The target is NADH dehydrogenase subunit E from Clostridiales Family XVII. Incertae Sedis.

Target sequence: MKPEWQQWAEEAKREFPKANSALLPLLHRIQSAEGWLSPETLQDVASLLNLPVQYVESVASFYTLFYKEPVGKKVVHVCVGLSCMLAGSDRLMHNLEDKLGIKQGQTTPDGEYTLLEAECLAACDLAPVAQVNLRYRGPIPPEEPDRLLKEEEVSS

Starting binder: NFSEKEIRYILKDGYLLIKQNKKSGLSKEIREELIYNIEYFLKNGKDSDYPSFIREQAKDILEKLKQ

The predicted pose of the binder on its target:
Amino acid sequence: MKPEWQQWAEEAKREFPKANSALLPLLHRIQSAEGWLSPETLQDVASLLNLPVQYVESVASFYTLFYKEPVGKKVVHVCVGLSCMLAGSDRLMHNLEDKLGIKQGQTTPDGEYTLLEAECLAACDLAPVAQVNLRYRGPIPPEEPDRLLKEEEVSS
Amino acid sequence: NFSEKEIRYILKDGYLLIKQNKKSGLSKEIREELIYNIEYFLKNGKDSDYPSFIREQAKDILEKLKQ
Repeated sequence: MKPEWQQWAEEAKREFPKANSALLPLLHRIQSAEGWLSPETLQDVASLLNLPVQYVESVASFYTLFYKEPVGKKVVHVCVGLSCMLAGSDRLMHNLEDKLGIKQGQTTPDGEYTLLEAECLAACDLAPVAQVNLRYRGPIPPEEPDRLLKEEEVSS
Repeated sequence: NFSEKEIRYILKDGYLLIKQNKKSGLSKEIREELIYNIEYFLKNGKDSDYPSFIREQAKDILEKLKQ
């Protein structure tokens, strides 16, 4: 357990005062720092918030935003819901696989990208839509996969 | 009325909108739709249909979305 996680737990409780909801910002912040949520990390979080470990594991498994195995620096989720498929998301996924030299579900050998499917991103009017590190990107023309891979630096 | 899968995505997107503010990429119309759907879930969802933690998290996310 890293020493700064105690302060992060207190900050999460100020944002969401109930421990059950403070789980969300705390897990999110630790994942942003560590890359993924190991079983040991979930045990530490349970101690920090005084929650049962099984409860923390249930919350972490419920939301698709939490990674329970190692991932690349940039996690790309491509929507494969019906609206996105009609707009060509299968071609977008294929072109990303070719560009990155991996299949969906895999991480590039240099550890830079993980490519994943998502069933719904609640943004069908942006189809084809994707997320890069949980930030929405769209519409992405299927023949222009580079628009997802170029650095769009966070300005603030 | 909402399946467990559907509420999972609704709550995840509500949370991300809170954390990402103007940089979320989600439109104002999507924010209003998320609020409507969470309110509908809280009014009509049966506790036995969902994990026990969901109702309190939905309430807290809704409160933040409405500012």

Every outcome here is a prediction drawn from computed structures of the binder with its target, and nothing is measured.

## Round 1

What do P51->L, I54->V and K64->I do? The binder's loop residue P51 and third-helix I54 rest against target F62. Farther along that helix, K64 touches target E15 and F16 and hydrogen-bonds to the E15 backbone.

Prediction: Affinity falls sharply, and the model cannot place the binder reliably. Isoleucine cannot make lysine's side-chain hydrogen bond, and the fit around F62 may also suffer. The starting design remains the parent sequence.

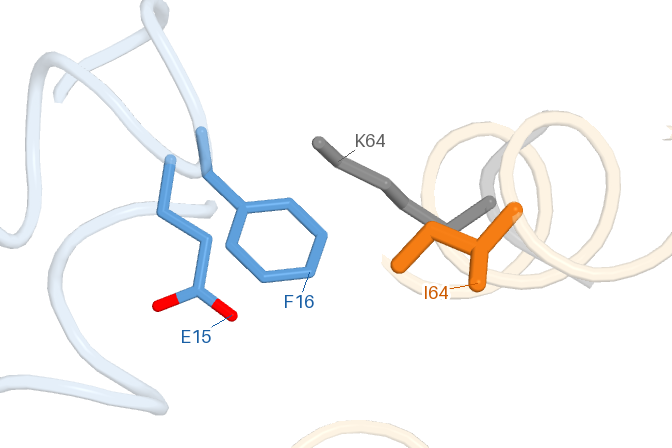
K64->I, overlaid on the parent's pose near target E15 and F16, with the old side chain gray, the new one orange and target residues blue. Throughout, dashed lines are the polar contacts of just the one model drawn; the text follows the consensus of the predictions, so the two can differ.

## Round 2

How does the binder fare with L16->H and F53->Y? L16, in the first helix, contacts target L134, while F53, in the third, lies against target Y55, S58, V59 and F62.

Prediction: The pair is predicted to diminish binding greatly, leaving no trustworthy pose. Both changes add polarity at largely hydrophobic contacts, which may be the cost.

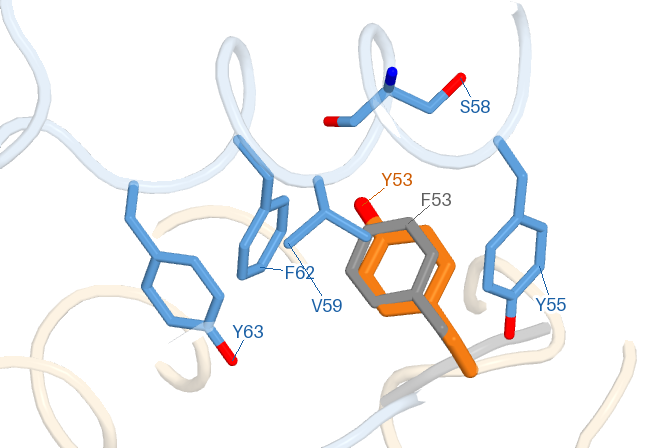
F53->Y, overlaid on the parent's pose beside target Y55, S58, V59, F62 and Y63.

## Round 3

What follows from K12->I, P51->L and K64->R? First-helix K12 touches target L65, P51 meets target F62, and K64 engages target E15 and F16.

Prediction: Predicted affinity falls steeply, and no clear binding mode emerges. Arginine keeps lysine's charge, so suspicion leans toward losing the polar group at 12 or the loop's rigid proline, though neither is tested alone.

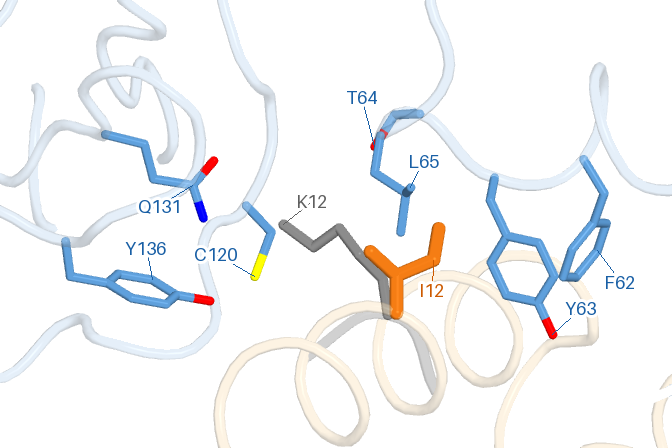
K12->I, overlaid on the parent's pose among target residues including Y63, T64, L65 and Q131.

## Round 4

What about I30->N, E56->I and K64->P? Second-helix I30 only grazes target A122, A123 and D125. In the third helix, E56 forms a salt bridge with target K18, and K64 bonds to the target's E15 backbone.

Prediction: Binding is expected to weaken greatly, with the binder's placement uncertain. Isoleucine cannot form the salt bridge, and proline probably distorts the helix as well as losing the hydrogen bond.

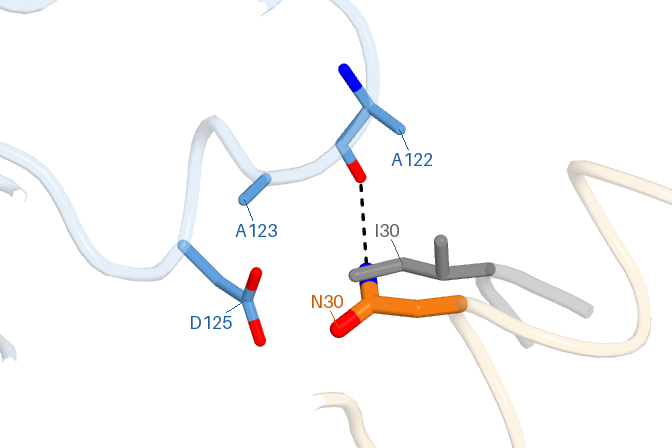
I30->N near target A122, A123 and D125.

## Round 5

Where do R8->N, Q57->N and D60->E lead? First-helix R8 leans on target F62 and hydrogen-bonds to its backbone. In the third helix, Q57 touches target S21 and L24 and bonds to Y63 and the N20 backbone, while D60 touches target F16 and bonds to S21.

Prediction: Predicted affinity falls a long way, and the complex becomes uncertain. All three positions stay polar but change length, so their hydrogen bonds may depend on precise reach.

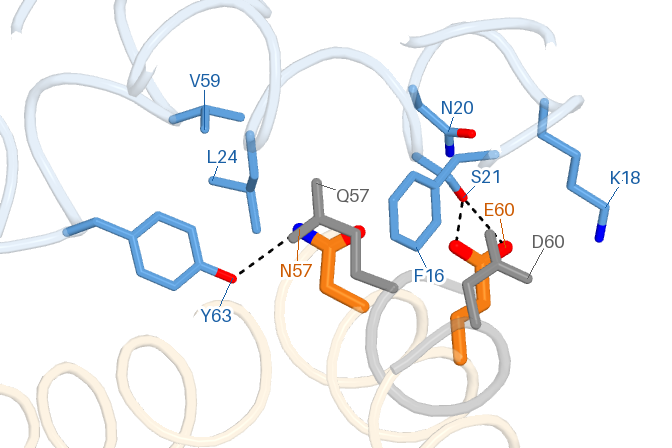
Q57->N and D60->E among target residues including F16, N20, S21, L24 and Y63.

## Round 6

What happens with R8->L, P51->V and Q57->I? Binder R8 and P51 both meet target F62, and Q57 bonds to target N20 and Y63.

Prediction: These changes are predicted to diminish binding severely, and no dependable pose is found. Leucine and isoleucine lack hydrogen-bonding groups, and their hydrophobic surface apparently does not compensate.

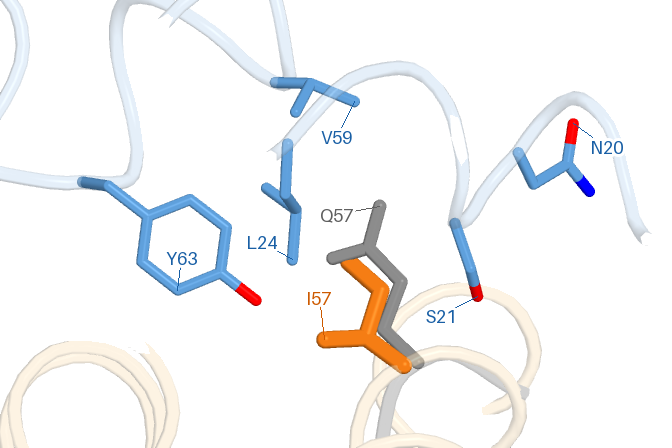
Q57->I, overlaid on the parent's pose beside target N20, S21, L24, V59 and Y63.

## Round 7

How do L11->D, Q20->M and D60->L play out? In the first helix, L11 contacts target Y63, and Q20 touches target R135 and bonds to the L134 backbone. D60 bonds to target S21.

Prediction: A large fall in affinity is predicted, without a credible arrangement of the complex. Aspartate may bury a charge against the Y63 ring, and leucine cannot bond to S21. Methionine's share is unclear.

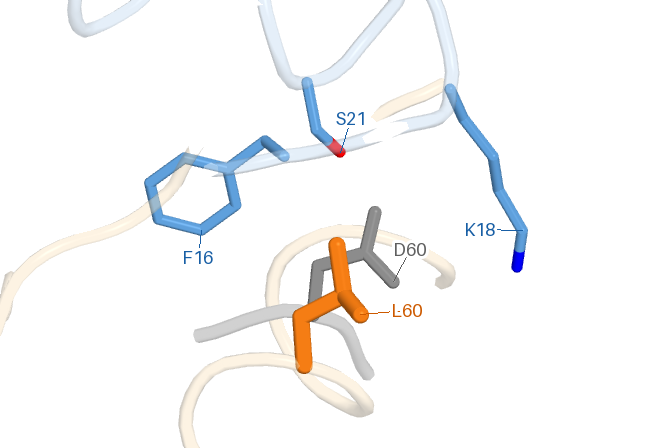
D60->L, overlaid on the parent's pose near target F16, K18 and S21.

## Round 8

What is the effect of R8->V, D13->V and I30->F? R8 bonds to the target's F62 backbone, first-helix D13 bonds to target Y136, and I30 skims target A122, A123 and D125.

Prediction: Modelled affinity falls heavily, and the binder has no well-defined position. The valines remove hydrogen-bonding groups and suit a helix poorly, while phenylalanine may be too bulky.

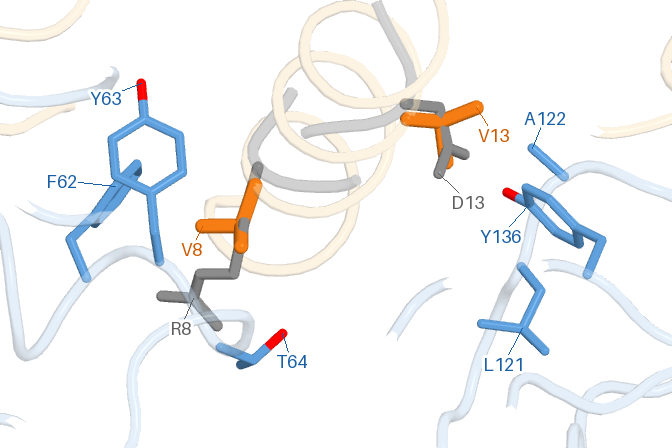
D13->V and R8->V with target F62, Y63, T64, L121, A122 and Y136.

## Round 9

What comes of Q20->M and I30->A? Q20 bonds to the target's L134 backbone and touches R135, while I30 lightly brushes the target around A122.

Prediction: The pair is predicted to boost binding greatly and becomes the parent sequence. Binder M20 lies against target L134 and R135 without the hydrogen bond, and A30 makes no lasting target contact. Elsewhere, binder Y9 reaches target L121, D13 bonds to the A122 backbone, and Y15 meets L65.

A smaller residue at 30 may let the first helix settle closer, and methionine may suit hydrophobic L134, but the credit cannot be divided. Methionine's presence here suggests that the other changes drive the loss in round 7.

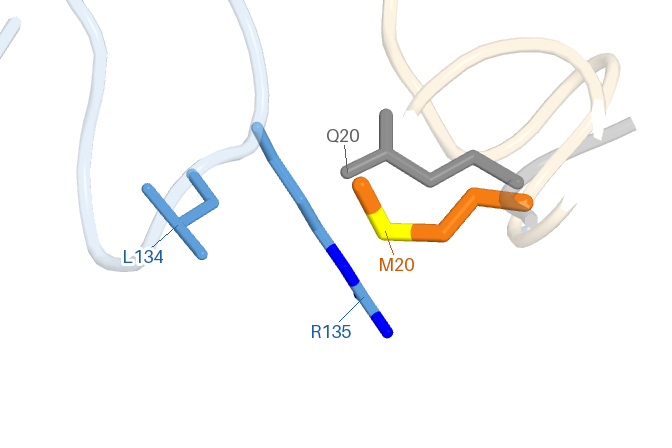
Q20->M beside target L134 and R135.

## Round 10

How does this parent respond to E56->M and K64->I? E56 now hydrogen-bonds to target N20 as well as pairing with K18, and K64 still engages target E15 and F16.

Prediction: Predicted affinity falls sharply, and the pose is no longer reliable. Both new side chains are nonpolar, which probably leaves polar target groups without partners.

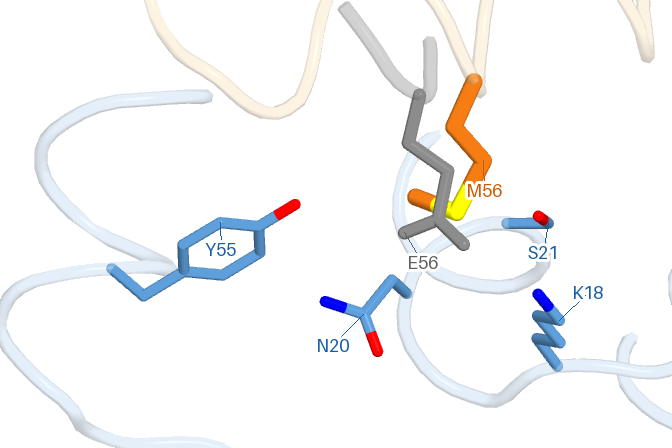
E56->M near target K18, N20, S21 and Y55.

## Round 11

What do S24->L and E56->F bring? The binder's loop residue S24 shares a backbone-to-backbone hydrogen bond with target Y136, and E56 engages target K18 and N20.

Prediction: Much weaker binding is expected, with no convincing placement. Phenylalanine seems a poor partner for this polar patch. Leucine could keep a backbone bond, so any harm at 24 more likely comes from bulk or loop shape.

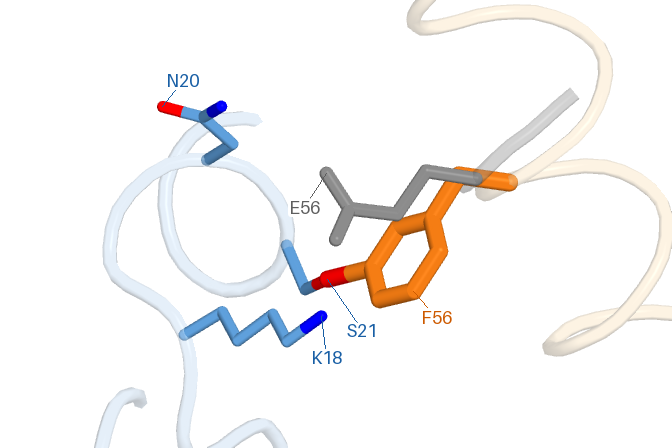
E56->F near target K18, N20 and S21.

## Round 12

What results from K12->E, M20->Y and E56->Q? K12 touches target L65 and bonds to Q131, M20 rests on target L134 and R135, and E56 engages target K18 and N20.

Prediction: Predicted affinity rises, and all three changes enter the parent sequence. Binder E12 lies along target Y63, T64 and L65, hydrogen-bonding to the T64 side chain and the T64 and L65 backbone. Y20 keeps methionine's contacts and adds a hydrogen bond to target H28, while Q56 only touches target K18. Binder R8 gains target T64 and Q57 presses closer to Y63, while L11 leaves Y63 and Y15 leaves L65.

Glutamate's carboxylate suits backbone NH groups, and the new bonds plausibly outweigh the lost salt bridge, though no change is isolated.

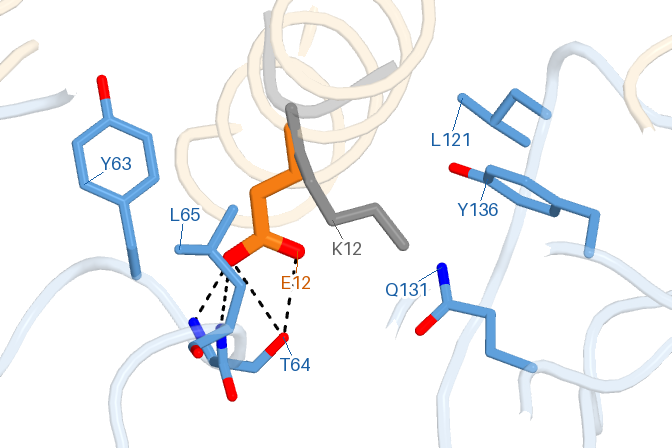
K12->E among target Y63, T64, L65, L121, Q131 and Y136.

## Round 13

What happens after E6->M and E12->R? First-helix E6 touches target L121, and E12 bonds to the target loop at T64 and L65.

Prediction: The changes are predicted to diminish binding greatly. Binder M6 makes no consistent target contact. R12 touches target L65 and bonds to T64 and Q131 but loses the backbone bonds, probably because arginine donates hydrogen bonds where an acceptor is needed. The salt bridge from binder K19 to target E15 also disappears.

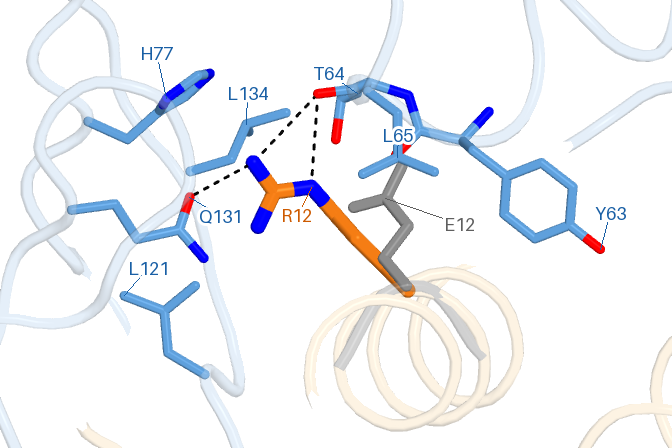
E12->R among target residues including Y63, T64, L65 and Q131.

## Round 14

Where do E12->T, K19->H and K64->R leave the design? E12 bonds to target T64 and L65, first-helix K19 pairs with target E15 and touches H28, and K64 engages target E15 and F16.

Prediction: Computed affinity falls far below the parent's. Binder T12 only touches target L65, and H19 keeps target H28 but loses the salt bridge. R64 reproduces lysine's contacts, so the shorter reach at 12 and the missing charge at 19 are the likelier causes.

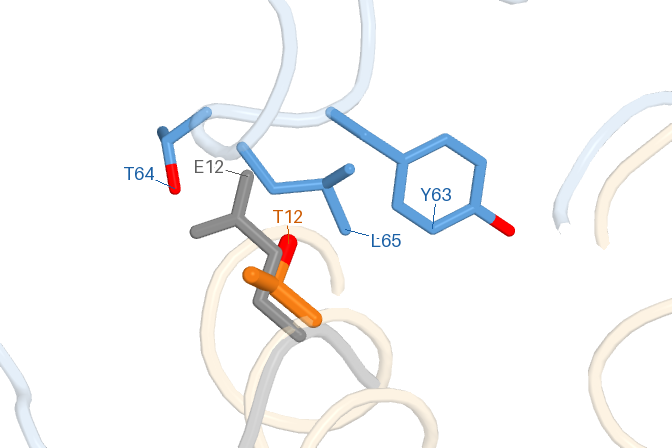
E12->T beside target Y63, T64 and L65.

## Round 15

What about K5->Y and D13->Q? First-helix K5 forms a salt bridge with target E119, and D13 bonds to target Y136 and the backbone of L121 and A122.

Prediction: Predicted affinity falls. Binder Y5 has no stable target contact, and Q13 keeps the Y136 bond but merely touches L121 and A122. Binder L16 and S24 lose target Y136, and S27 loses D125. Besides the missing salt bridge, the longer, neutral glutamine may fit this loop less well and displace its neighbors.

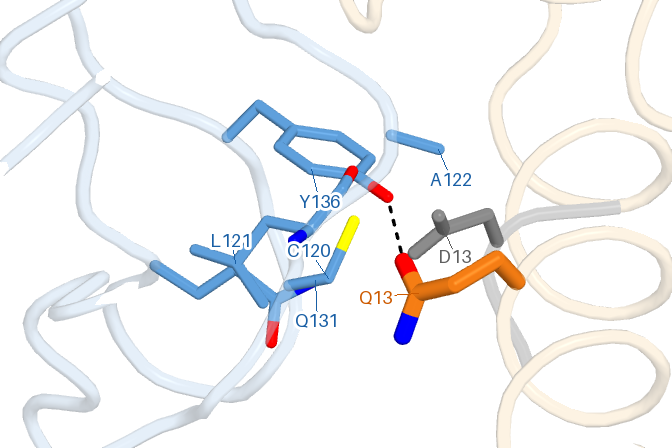
D13->Q among target C120, L121, A122, Q131 and Y136.

## Round 16

How do E12->S and D13->V fare? E12 bonds to the target backbone at T64 and L65, and D13 to the backbone at L121 and A122 and to Y136.

Prediction: A steep fall in affinity is predicted. Binder S12 still bonds to target T64 but no longer reaches L65, and V13 only touches target A122. Binder L11 and Y15 regain contacts, while R8 and L16 lose some. Removing both carboxylates probably loosens the hold on both target loops.

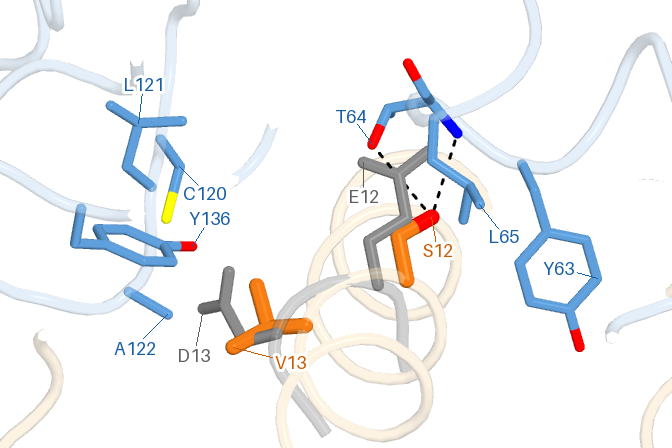
E12->S and D13->V with target residues including T64, L65, L121, A122 and Y136.

## The final design

The best design comes from round 12 and differs from the start by K12->E, Q20->Y, I30->A and E56->Q. It is predicted to bind far more strongly, with a confidently modelled interface.

Final binder: NFSEKEIRYILEDGYLLIKYNKKSGLSKEAREELIYNIEYFLKNGKDSDYPSFIRQQAKDILEKLKQ

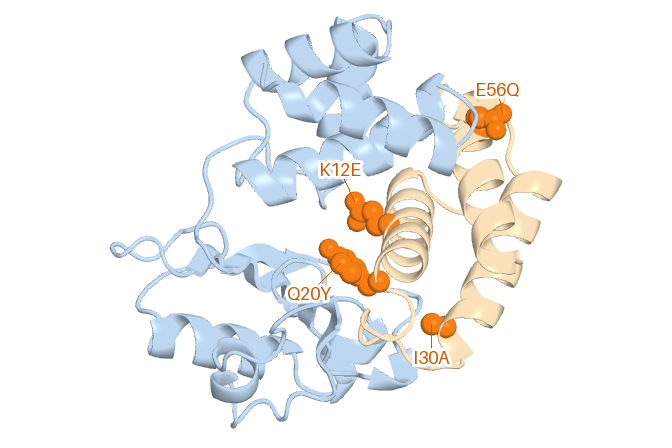
The whole final complex, with the target pale blue, the binder pale orange and the side chains that differ from the start as orange spheres.

## What this target wants

Every round combines changes, so preferences at single positions are inferences. The predictions favor a first helix carrying glutamate at 12 and aspartate at 13, which accept hydrogen bonds from the target backbone at T64 and L65 and at L121 and A122. Along the same helix, they favor lysines at 5 and 19 opposite target E119 and E15, leucine at 16 against target L134, and tyrosines at 15 and 20 bonding to target H28. Small alanine appears to suit binder position 30.

Target F62 is surrounded by binder E4, R8, P51, F53 and I54, and every variant that alters this group is predicted to bind far worse. The rest of the third helix does best with polar side chains: glutamine or glutamate at 56 beside target K18, Q57 for target Y63, D60 for target S21, and lysine at 64 for the target's E15 backbone.

The predictions argue against replacing these hydrogen-bonding residues with hydrophobic ones, adding polarity at binder 11, 16 or 53, and shortening glutamate 12 or reversing its charge.